# Mutating an antibody Fv against an ApaG domain protein

Target, an ApaG domain protein: MEADLLLCDHAEAINGKLYIMGAAWNLLQAPEQAITIALAIVVKVAWDEADTSHELIAELLDADGERIVMNGEPVAPSGRFELGRPTGVKPGSTLNMPLAFNLSGLVLGVGQYEWRLTIDGDPVARAPFAVVDPVAAV

Starting Fv: VH: EVKLQESGGGLVQPGGSMKLSCVASGFEFKDYGMSWVRQSPEKGLEWVAEIQPKSKGSATHYAESVKGKFIISRDDSKSRLYLQMNSLRAEDTGIYYCVLQNIYFPGKDYWGQGTSVTVSS VL: DIQLTQSPAFMAASPGEKVTITCSVSSSISTSYLHWYQQKSETSPKPWIYGAFFEASGVPVRFSGSGSGTSYSLTISSMEAEDAATYYCQQFNSVPYTFGGGTKLEIK

Computed backbone of the complex, before any changes:
């Protein structure tokens, strides 16, 4: 199963479409306050993968590949999904499943980070980014 | 471990006032929005109010049924959420829950045990 | 305000039966903001399904969510005795964050 992952300021999934604002960045300037990171995701479900349950995990990792922990919990939204086969679509078609996560209240220091998307235990997308100190980056 | 503990409920006469408190621990309280949700047999679950973190201007929002009567507030230094309830009526009777609306982790909302409020003459 | 209407208000199911509970929303919302809660007697509601599709931590694989726009469902593929509870949908799309009226599910 394949997926696309795009970092953005805000995303919504409405009636099978993604609405994405402030996308395609991979550098953040670090204020001392909490930030929002949105994940815009398109899961590309093969016809033979439809009508079955799949597990999705989106993990925030540090430079050492360790999960970022906030308030005693890994920053790793996860769950299972199942996409039905729509009527009138040719068998064998790939079906897109748009998903959006708006993750607010993140406190990240200066450093290198990566969002990693895993479906059924297989990595399917990654989005590396950096948090920089604007004073030091003059 | 996230923990939320409500207190301050009890019996109150119509027209009276009551202040609910919620003590939070196990997370960085100042970084999260907090809500009150109430439950009664007649109306089921009803969202009452929210207060956003300081990073979002500490904005407050209220259900229309309680607007102008209830005041949500927070003390980040004490990790406490409050609900001042004024001009209480019988329809305000219910169990009041302190809720962490966890925007970081969809599906990881945390609810307290609830505190019972009875408005009765 | 966005109104959520759950159907049915009450049902009973035998072990092994498929159960479907619906939540009708008065205007279209983002799937990211449609949630389901399970509540058992004498306890607070527990997050059950979030973002219309995703099971919360510890939720059995027999639970699934579906829907978009104005129509959402929670499905139990094979009813078990421990699934007897009241289920609520909630929208978190816009203030006020309204709930459905609940569906009380009992085991036969």
């Amino acid at each position: 199963m394949e997926a696309d992952l795009l970092l953005c300021d805000h995303a919504e999934a409405i009636n099978g479409k993604l609405y994405i604002m402030g996308a395609a960045w991979n550098l953040l300037q670090a204020p001392e306050q909490a930030i929002t990171i949105a994940l815009a995701i398109v899961v590309k479900v093969a016809w033979d993968e439809a009508d079955t349950s799949h597990e999705l995990i989106a993990e925030l990792l540090d430079a050492d590949g360790e999960r970022i922990v906030m308030n005693g919990e890994p920053v790793a939204p996860s769950g299972r999904f199942e996409l039905g086969r729509p009527t009138g679509v040719k068998p064998g078609s790939t079906l897109n499943m748009p998903l959006a996560f708006n993750l607010s209240g993140l406190v990240l220091g200066v450093g290198q980070y990566e969002w990693r998307l895993t479906i059924d235990g297989d990595p399917v997308a990654r989005a590396p980014f950096a948090v920089v100190d604007p004073v030091a980056a003059v | 471990e996230v923990k939320l503990q409500e207190s301050g409920g009890g019996l109150v006469q119509p027209g009276g006032s009551m202040k609910l408190s919620c003590v939070a621990s196990g997370f960085e309280f100042k970084d999260y929005g907090m809500s009150w949700v109430r439950q009664s047999p007649e109306k089921g679950l009803e969202w009452v109010a929210e207060i956003q973190p300081k990073s979002k201007g500490s904005a407050t929002h209220y259900a229309e049924s309680v607007k102008g009567k209830f005041i949500i507030s927070r003390d980040d230094s004490k990790s406490r959420l409050y609900l001042q309830m004024n001009s209480l009526r019988a329809e305000d009777t219910g169990i009041y829950y302190c809720v962490l609306q966890n925007i970081y982790f969809p599906g990881k909302d945390y609810w307290g045990q609830g505190t019972s409020v009875t408005v009765s003459s | 305000d966005i109104q959520l209407t759950q159907s049915p208000a009450f049902m009973a199911a035998s072990p092994g039966e498929k159960v479907t509970i619906t939540c009708s929303v008065s205007s279209s919302i983002s799937t990211s903001y449609l949630h389901w809660y399970q509540q058992k007697s004498e306890t607070s509601p527990k997050p059950w399904i979030y973002g219309a599709f995703f099971e919360a931590s510890g939720v059995p694989v027999r639970f699934s969510g579906s829907g978009s726009g104005t129509s959402y469902s929670l499905t139990i593929s094979s009813m078990e005795a421990e699934d007897a509870a009241t289920y609520y949908c909630q929208q978190f799309n816009s203030v006020p964050y309204t709930f459905g009226g609940g569906t009380k599910l009992e085991i036969k």

The site combined target strands rich in hydrophobic residues (L56, F81, L99, F101) with a loop running through M70, N71, E73 and V75. The starting heavy chain mainly met that loop, while the light chain lay across the strands and reached E12, A13 and N15.

All structures and outcomes here were computed, and no binding was measured. Binder residues carry H: (heavy) or L: (light), target residues have no prefix, and numbering is sequential along each chain.

## Step 1: L:S30L, L:S32R, L:F54Y

L:S30 lay against E12 and hydrogen-bonded to the A13 backbone, L:S32 bonded to the A100 backbone, and L:F54 nestled among L56, G79, F81, L99 and F101. The three mutations pushed predicted binding sharply downward, so the starting design stayed.

The variant could not be placed reliably on the target. Bulkier CDR-L1 side chains or a hydroxyl in the hydrophobic patch may have interfered.

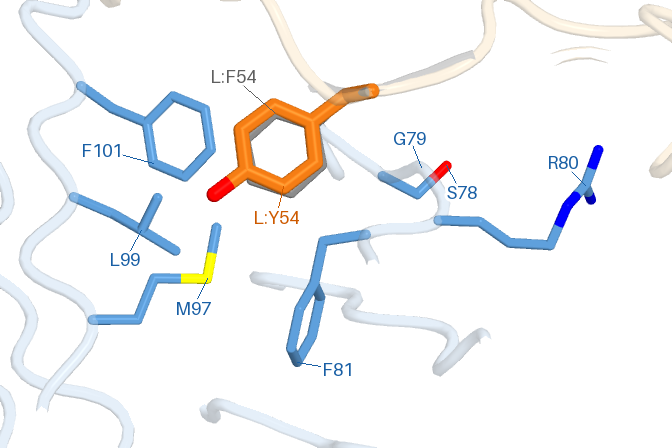
L:F54Y overlaid on the earlier pose near F81, L99 and F101, with the old side chain gray, the new one orange and target residues blue. These views use one predicted model apiece and draw its polar contacts as dashes; the text follows the consensus of the predictions, so the two can differ.

## Step 2: H:Y104N, L:S32V, L:Y50H

H:Y104 in CDR-H3 rested on M70, S104 and G105, while L:S32 and the framework residue L:Y50 bonded to the backbones of A100 and S78, respectively. The variant was predicted to be strongly affinity-lowering and was dropped.

No dependable binding mode emerged. Asparagine offers less packing surface than tyrosine and valine lacks serine's hydroxyl, so several losses may have added up.

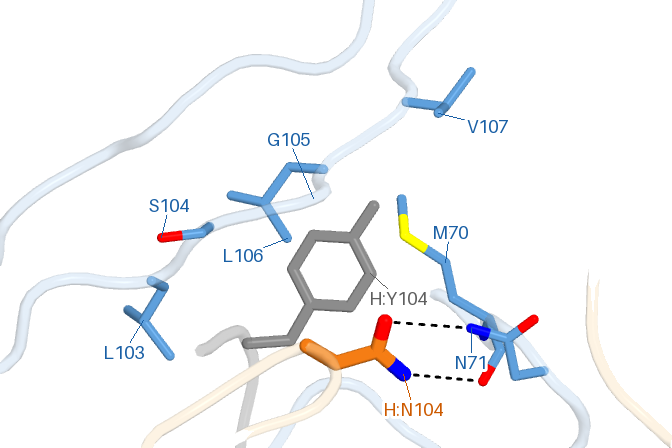
H:Y104N beside M70, S104 and G105.

## Step 3: L:S28H, L:S30R, L:Y50N

L:S28 grazed N15, L:S30 met E12 and A13, and L:Y50 held S78. With these mutations on the binder, modelled binding was far down against the starting design, which was kept.

The pose was too uncertain to identify a cause. Any attraction between the arginine and E12 was apparently not enough.

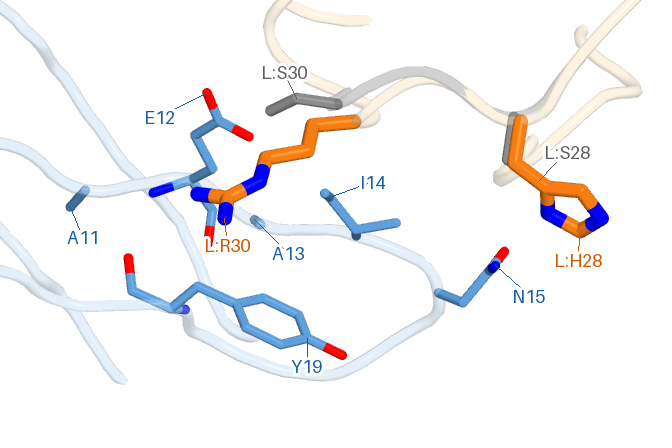
L:S30R and L:S28H overlaid on the earlier pose near E12, A13 and N15.

## Step 4: L:E55Q

L:E55 in CDR-L2 lay against R80 and formed a salt bridge with it. Of the starting design and the L:E55Q variant, neither was the clearly better predicted binder, and glutamate stayed.

The glutamine made a backbone-to-backbone hydrogen bond with S78. L:Y50 lost its bond to S78 but reached P77, and L:F54 traded F81 and L99 for S78. The salt bridge seemed dispensable, or else the new contacts compensated.

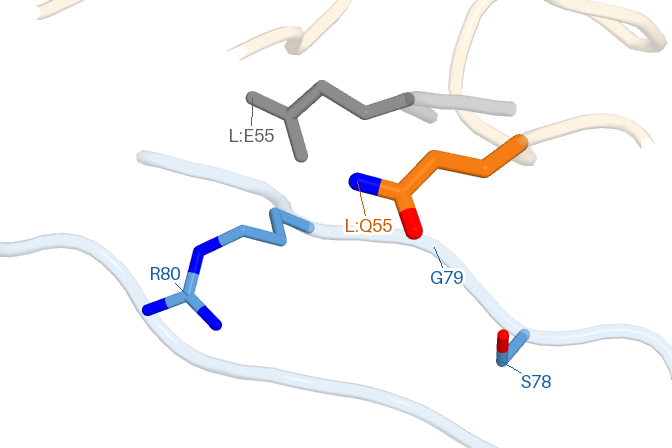
L:E55Q beside S78, G79 and R80.

## Step 5: L:S32E

L:S32 in CDR-L1 hydrogen-bonded to the A100 backbone. Computationally, the binder carrying L:S32E bound more favorably than the start, and it became the best design so far.

The glutamate leaned on A100 and hydrogen-bonded to both the backbone and side chain of N102. Its length probably let the carboxylate reach donors that serine could not.

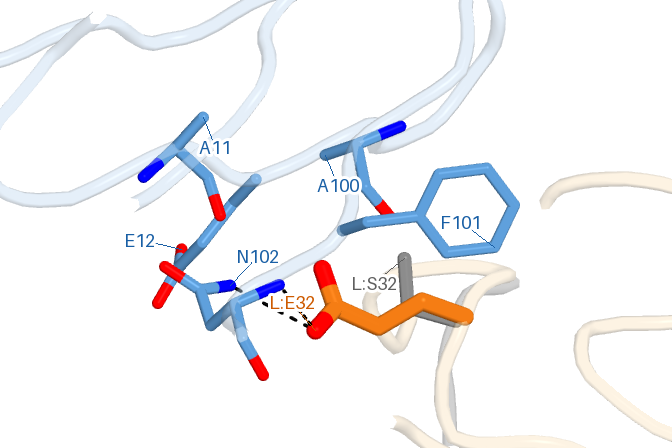
L:S32E beside A100, F101 and N102.

## Step 6: H:P106F, L:S30G, L:F54Y

H:P106 brushed F101 and N102, L:S30 still met E12 and A13, and L:F54 occupied the hydrophobic patch. The combination was expected to weaken binding greatly and was discarded.

No trustworthy pose was found. L:F54Y had also appeared in step 1, casting suspicion on its hydroxyl, but removing proline and adding glycine could equally have loosened the loops.

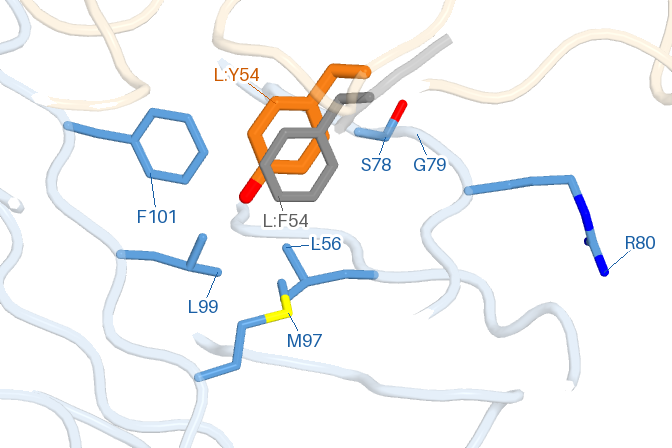
L:F54Y overlaid on the earlier pose near L56, L99 and F101.

## Step 7: H:D31L, H:I103F, L:S30N

H:D31 in CDR-H1 had no lasting contact, H:I103 skimmed N71, and L:S30 engaged E12 and A13. Together the mutations pushed predicted binding upward, and all three were carried forward.

H:L31 reached Q33 and A34, H:F103 settled against N71, and L:N30 preserved the serine's contacts. Nearby, H:Y104 gained V75 but lost a hydrogen bond to N71. Added hydrophobic packing was a plausible cause, though no mutation was isolated.

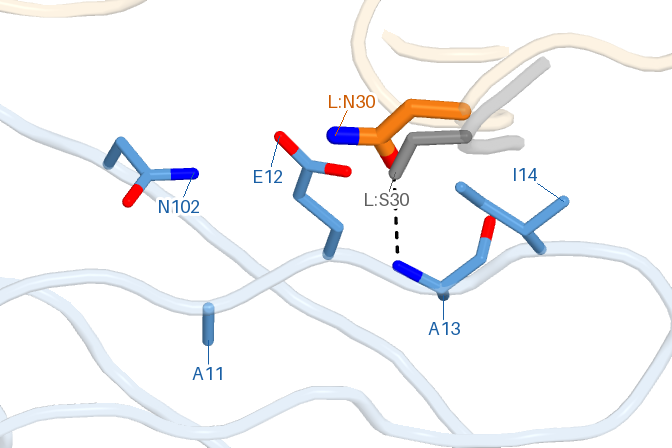
L:S30N beside E12, A13 and I14.

## Step 8: H:F27S, H:F105L

By now H:F27 had no persistent contact, while H:F105 in CDR-H3 lay on P77, F101 and L103. The variant was predicted to be affinity-enhancing and became the best design so far.

The pose shifted. H:S27 met N71, H:L105 fitted against E73, V75, A76 and P77, and H:F103 gained a backbone-to-backbone bond with S104, while H:L31 left A34. Branched leucine may have matched the target loop better than a flat ring.

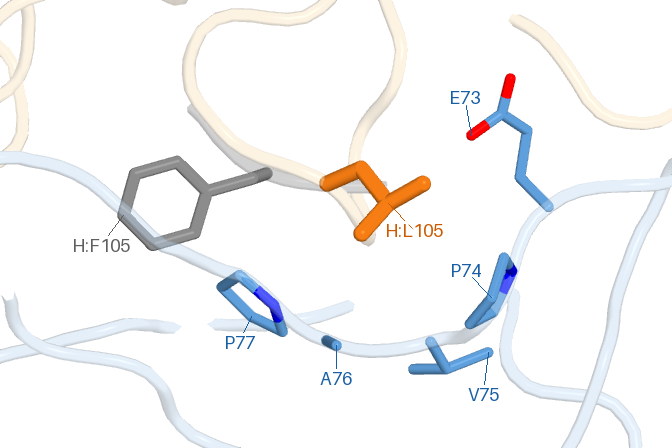
H:F105L near E73, V75, A76 and P77, with the old binder overlaid on the new pose.

## Step 9: H:L105F

This mutation restored phenylalanine where H:L105 touched E73, V75, A76 and P77. With H:L105F on the binder, computed binding was far down against the best design so far, and leucine stayed.

The ring kept only A76 and P77, and L:E55 lost a backbone bond to R80. As a lone mutation, this tied the preference to H:105, probably through leucine's fit along the loop.

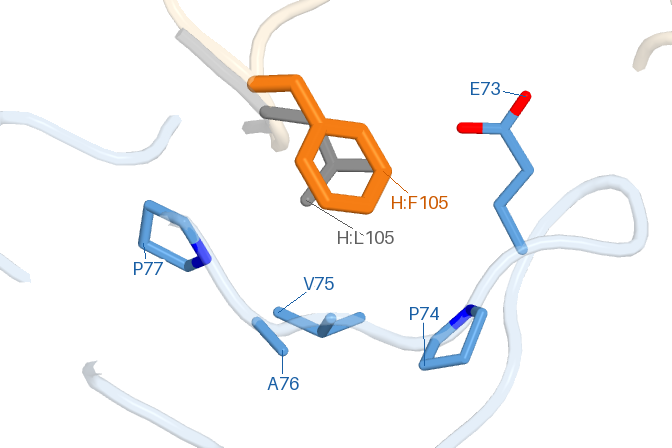
H:L105F beside the loop from E73 to P77.

## Step 10: H:E28Y, H:S55L, L:F53E

The H:E28 backbone bonded to N71, H:S55 lightly touched A34 and G105, and L:F53 in CDR-L2 covered M97 and L99. Of the best design so far and this variant, the former was by far the better predicted binder and was retained.

H:Y28 lay on M70 and V107, H:L55 grazed Q33, and L:E53 only skimmed R80, F81 and M97. Swapping an aromatic ring for a charge beside hydrophobic residues was a likely cost, though not tested alone.

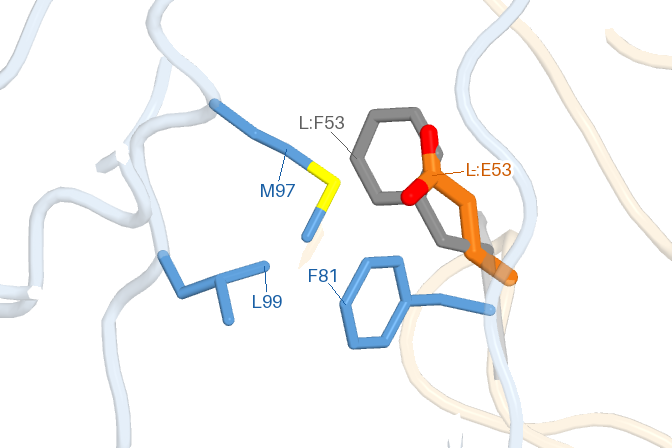
L:F53E beside F81, M97 and L99.

## Step 11: H:E28Y, L:Y50P, L:F54L

H:E28 bonded to N71, L:Y50 bonded to the S78 backbone, and L:F54 spanned L56, G79, F81, L99 and F101. Computationally, the variant bound much less favorably than the best design so far and was set aside.

H:Y28 again met M70 and V107, L:P50 made no stable contact, and L:L54 reached only S78 and F101. L:E55 lost its backbone bond to R80 and came near the target's own E55. Poorer coverage of the patch and charge repulsion may both have contributed.

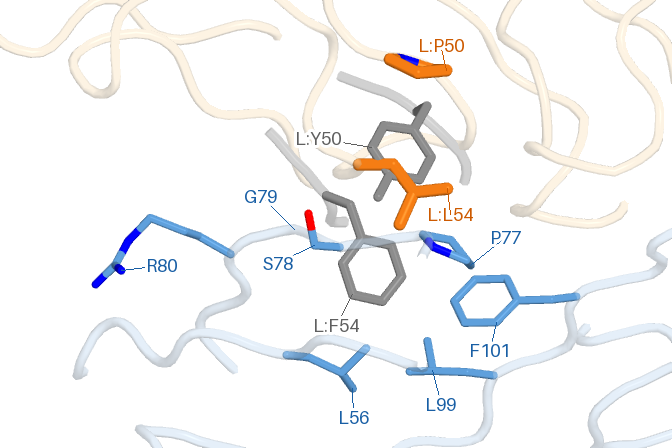
L:F54L and L:Y50P near L56, S78, L99 and F101.

## Step 12: H:N102K, H:L105F

In CDR-H3, H:N102 had no regular target partner, while H:L105 lined the E73–P77 loop. The pair was expected to weaken binding substantially and was not kept.

The lysine merely brushed N71 and E73, the phenylalanine touched V75 and P77, and H:P106 lost P77. Given step 9, H:L105F could have accounted for the drop.

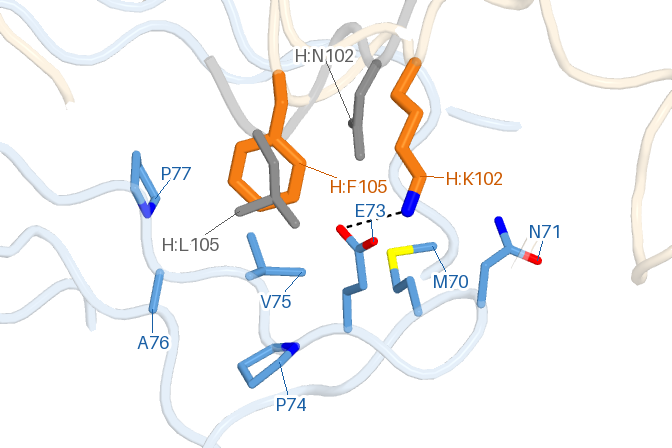
H:L105F and H:N102K near N71, E73, V75 and P77.

## Step 13: H:L31I

H:L31 now made only glancing contact with M70 and N71. H:L31I left predicted binding essentially unmoved, so leucine remained.

Isoleucine rested against N71, and H:S27 gained a hydrogen bond to it. These contacts brought no clear benefit, suggesting that the position tolerated either shape.

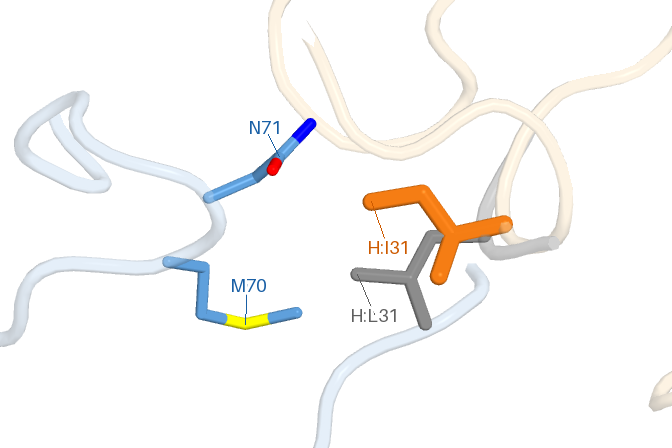
H:L31I beside M70 and N71.

## Step 14: H:P53S, H:L105F

H:P53 in CDR-H2 made no sustained contact, and H:L105 held E73, V75, A76 and P77. The variant was predicted to be markedly affinity-lowering and was rejected.

H:S53 likewise found no partner. The phenylalanine lay on P77, F101 and L103, while H:P106 lost P77 and F101, and H:F103 lost its backbone bond to S104. The ring's contacts differed in steps 9, 12 and 14, but it never matched leucine's coverage of the loop, a likely common weakness.

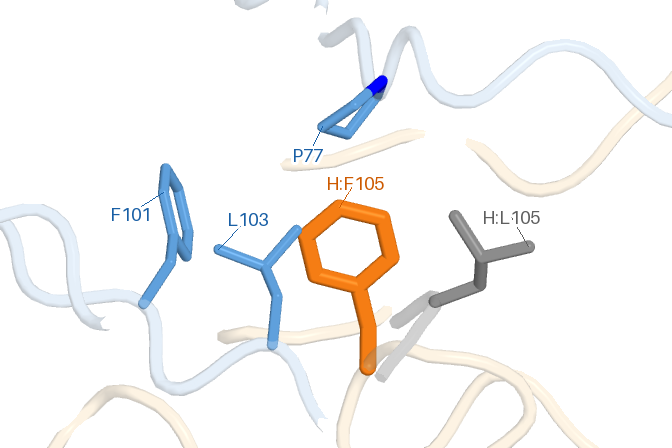
H:L105F near P77, F101 and L103, with the old binder overlaid on the new pose.

## The final design

The best design came from step 8 and was predicted to bind far better than the start, with a confidently modelled interface. It carried H:F27S, H:D31L, H:I103F, H:F105L, L:S30N and L:S32E.

Final Fv: VH: EVKLQESGGGLVQPGGSMKLSCVASGSEFKLYGMSWVRQSPEKGLEWVAEIQPKSKGSATHYAESVKGKFIISRDDSKSRLYLQMNSLRAEDTGIYYCVLQNFYLPGKDYWGQGTSVTVSS VL: DIQLTQSPAFMAASPGEKVTITCSVSSSINTEYLHWYQQKSETSPKPWIYGAFFEASGVPVRFSGSGSGTSYSLTISSMEAEDAATYYCQQFNSVPYTFGGGTKLEIK

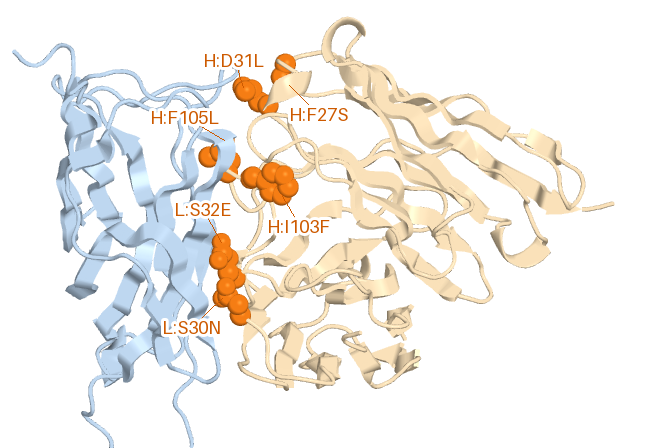
The final complex, with the target pale blue, the binder pale orange and side chains that differ from the start as orange spheres.

## What this target wants

The predictions most clearly favored glutamate at L:32, hydrogen-bonding to N102, and leucine at H:105, fitted against the E73–P77 loop. Single mutations supported both.

They also appeared to favor phenylalanines at L:53 and L:54 over the hydrophobic strands, tyrosine at L:50 for the S78 backbone, and a small polar residue at L:30 beside A13. In CDR-H3, aromatics at H:103 and H:104 and proline at H:106 completed the packing, while CDR-H1 held N71. These readings rested on contacts and combined mutations, so they were less certain. Glutamine at L:55 and isoleucine at H:31 were tolerated.

The predictions argued against restoring phenylalanine at H:105. More tentatively, they disfavored adding charge or a hydroxyl to the CDR-L2 phenylalanine positions, or shrinking the aromatics at L:50, L:54 and H:104.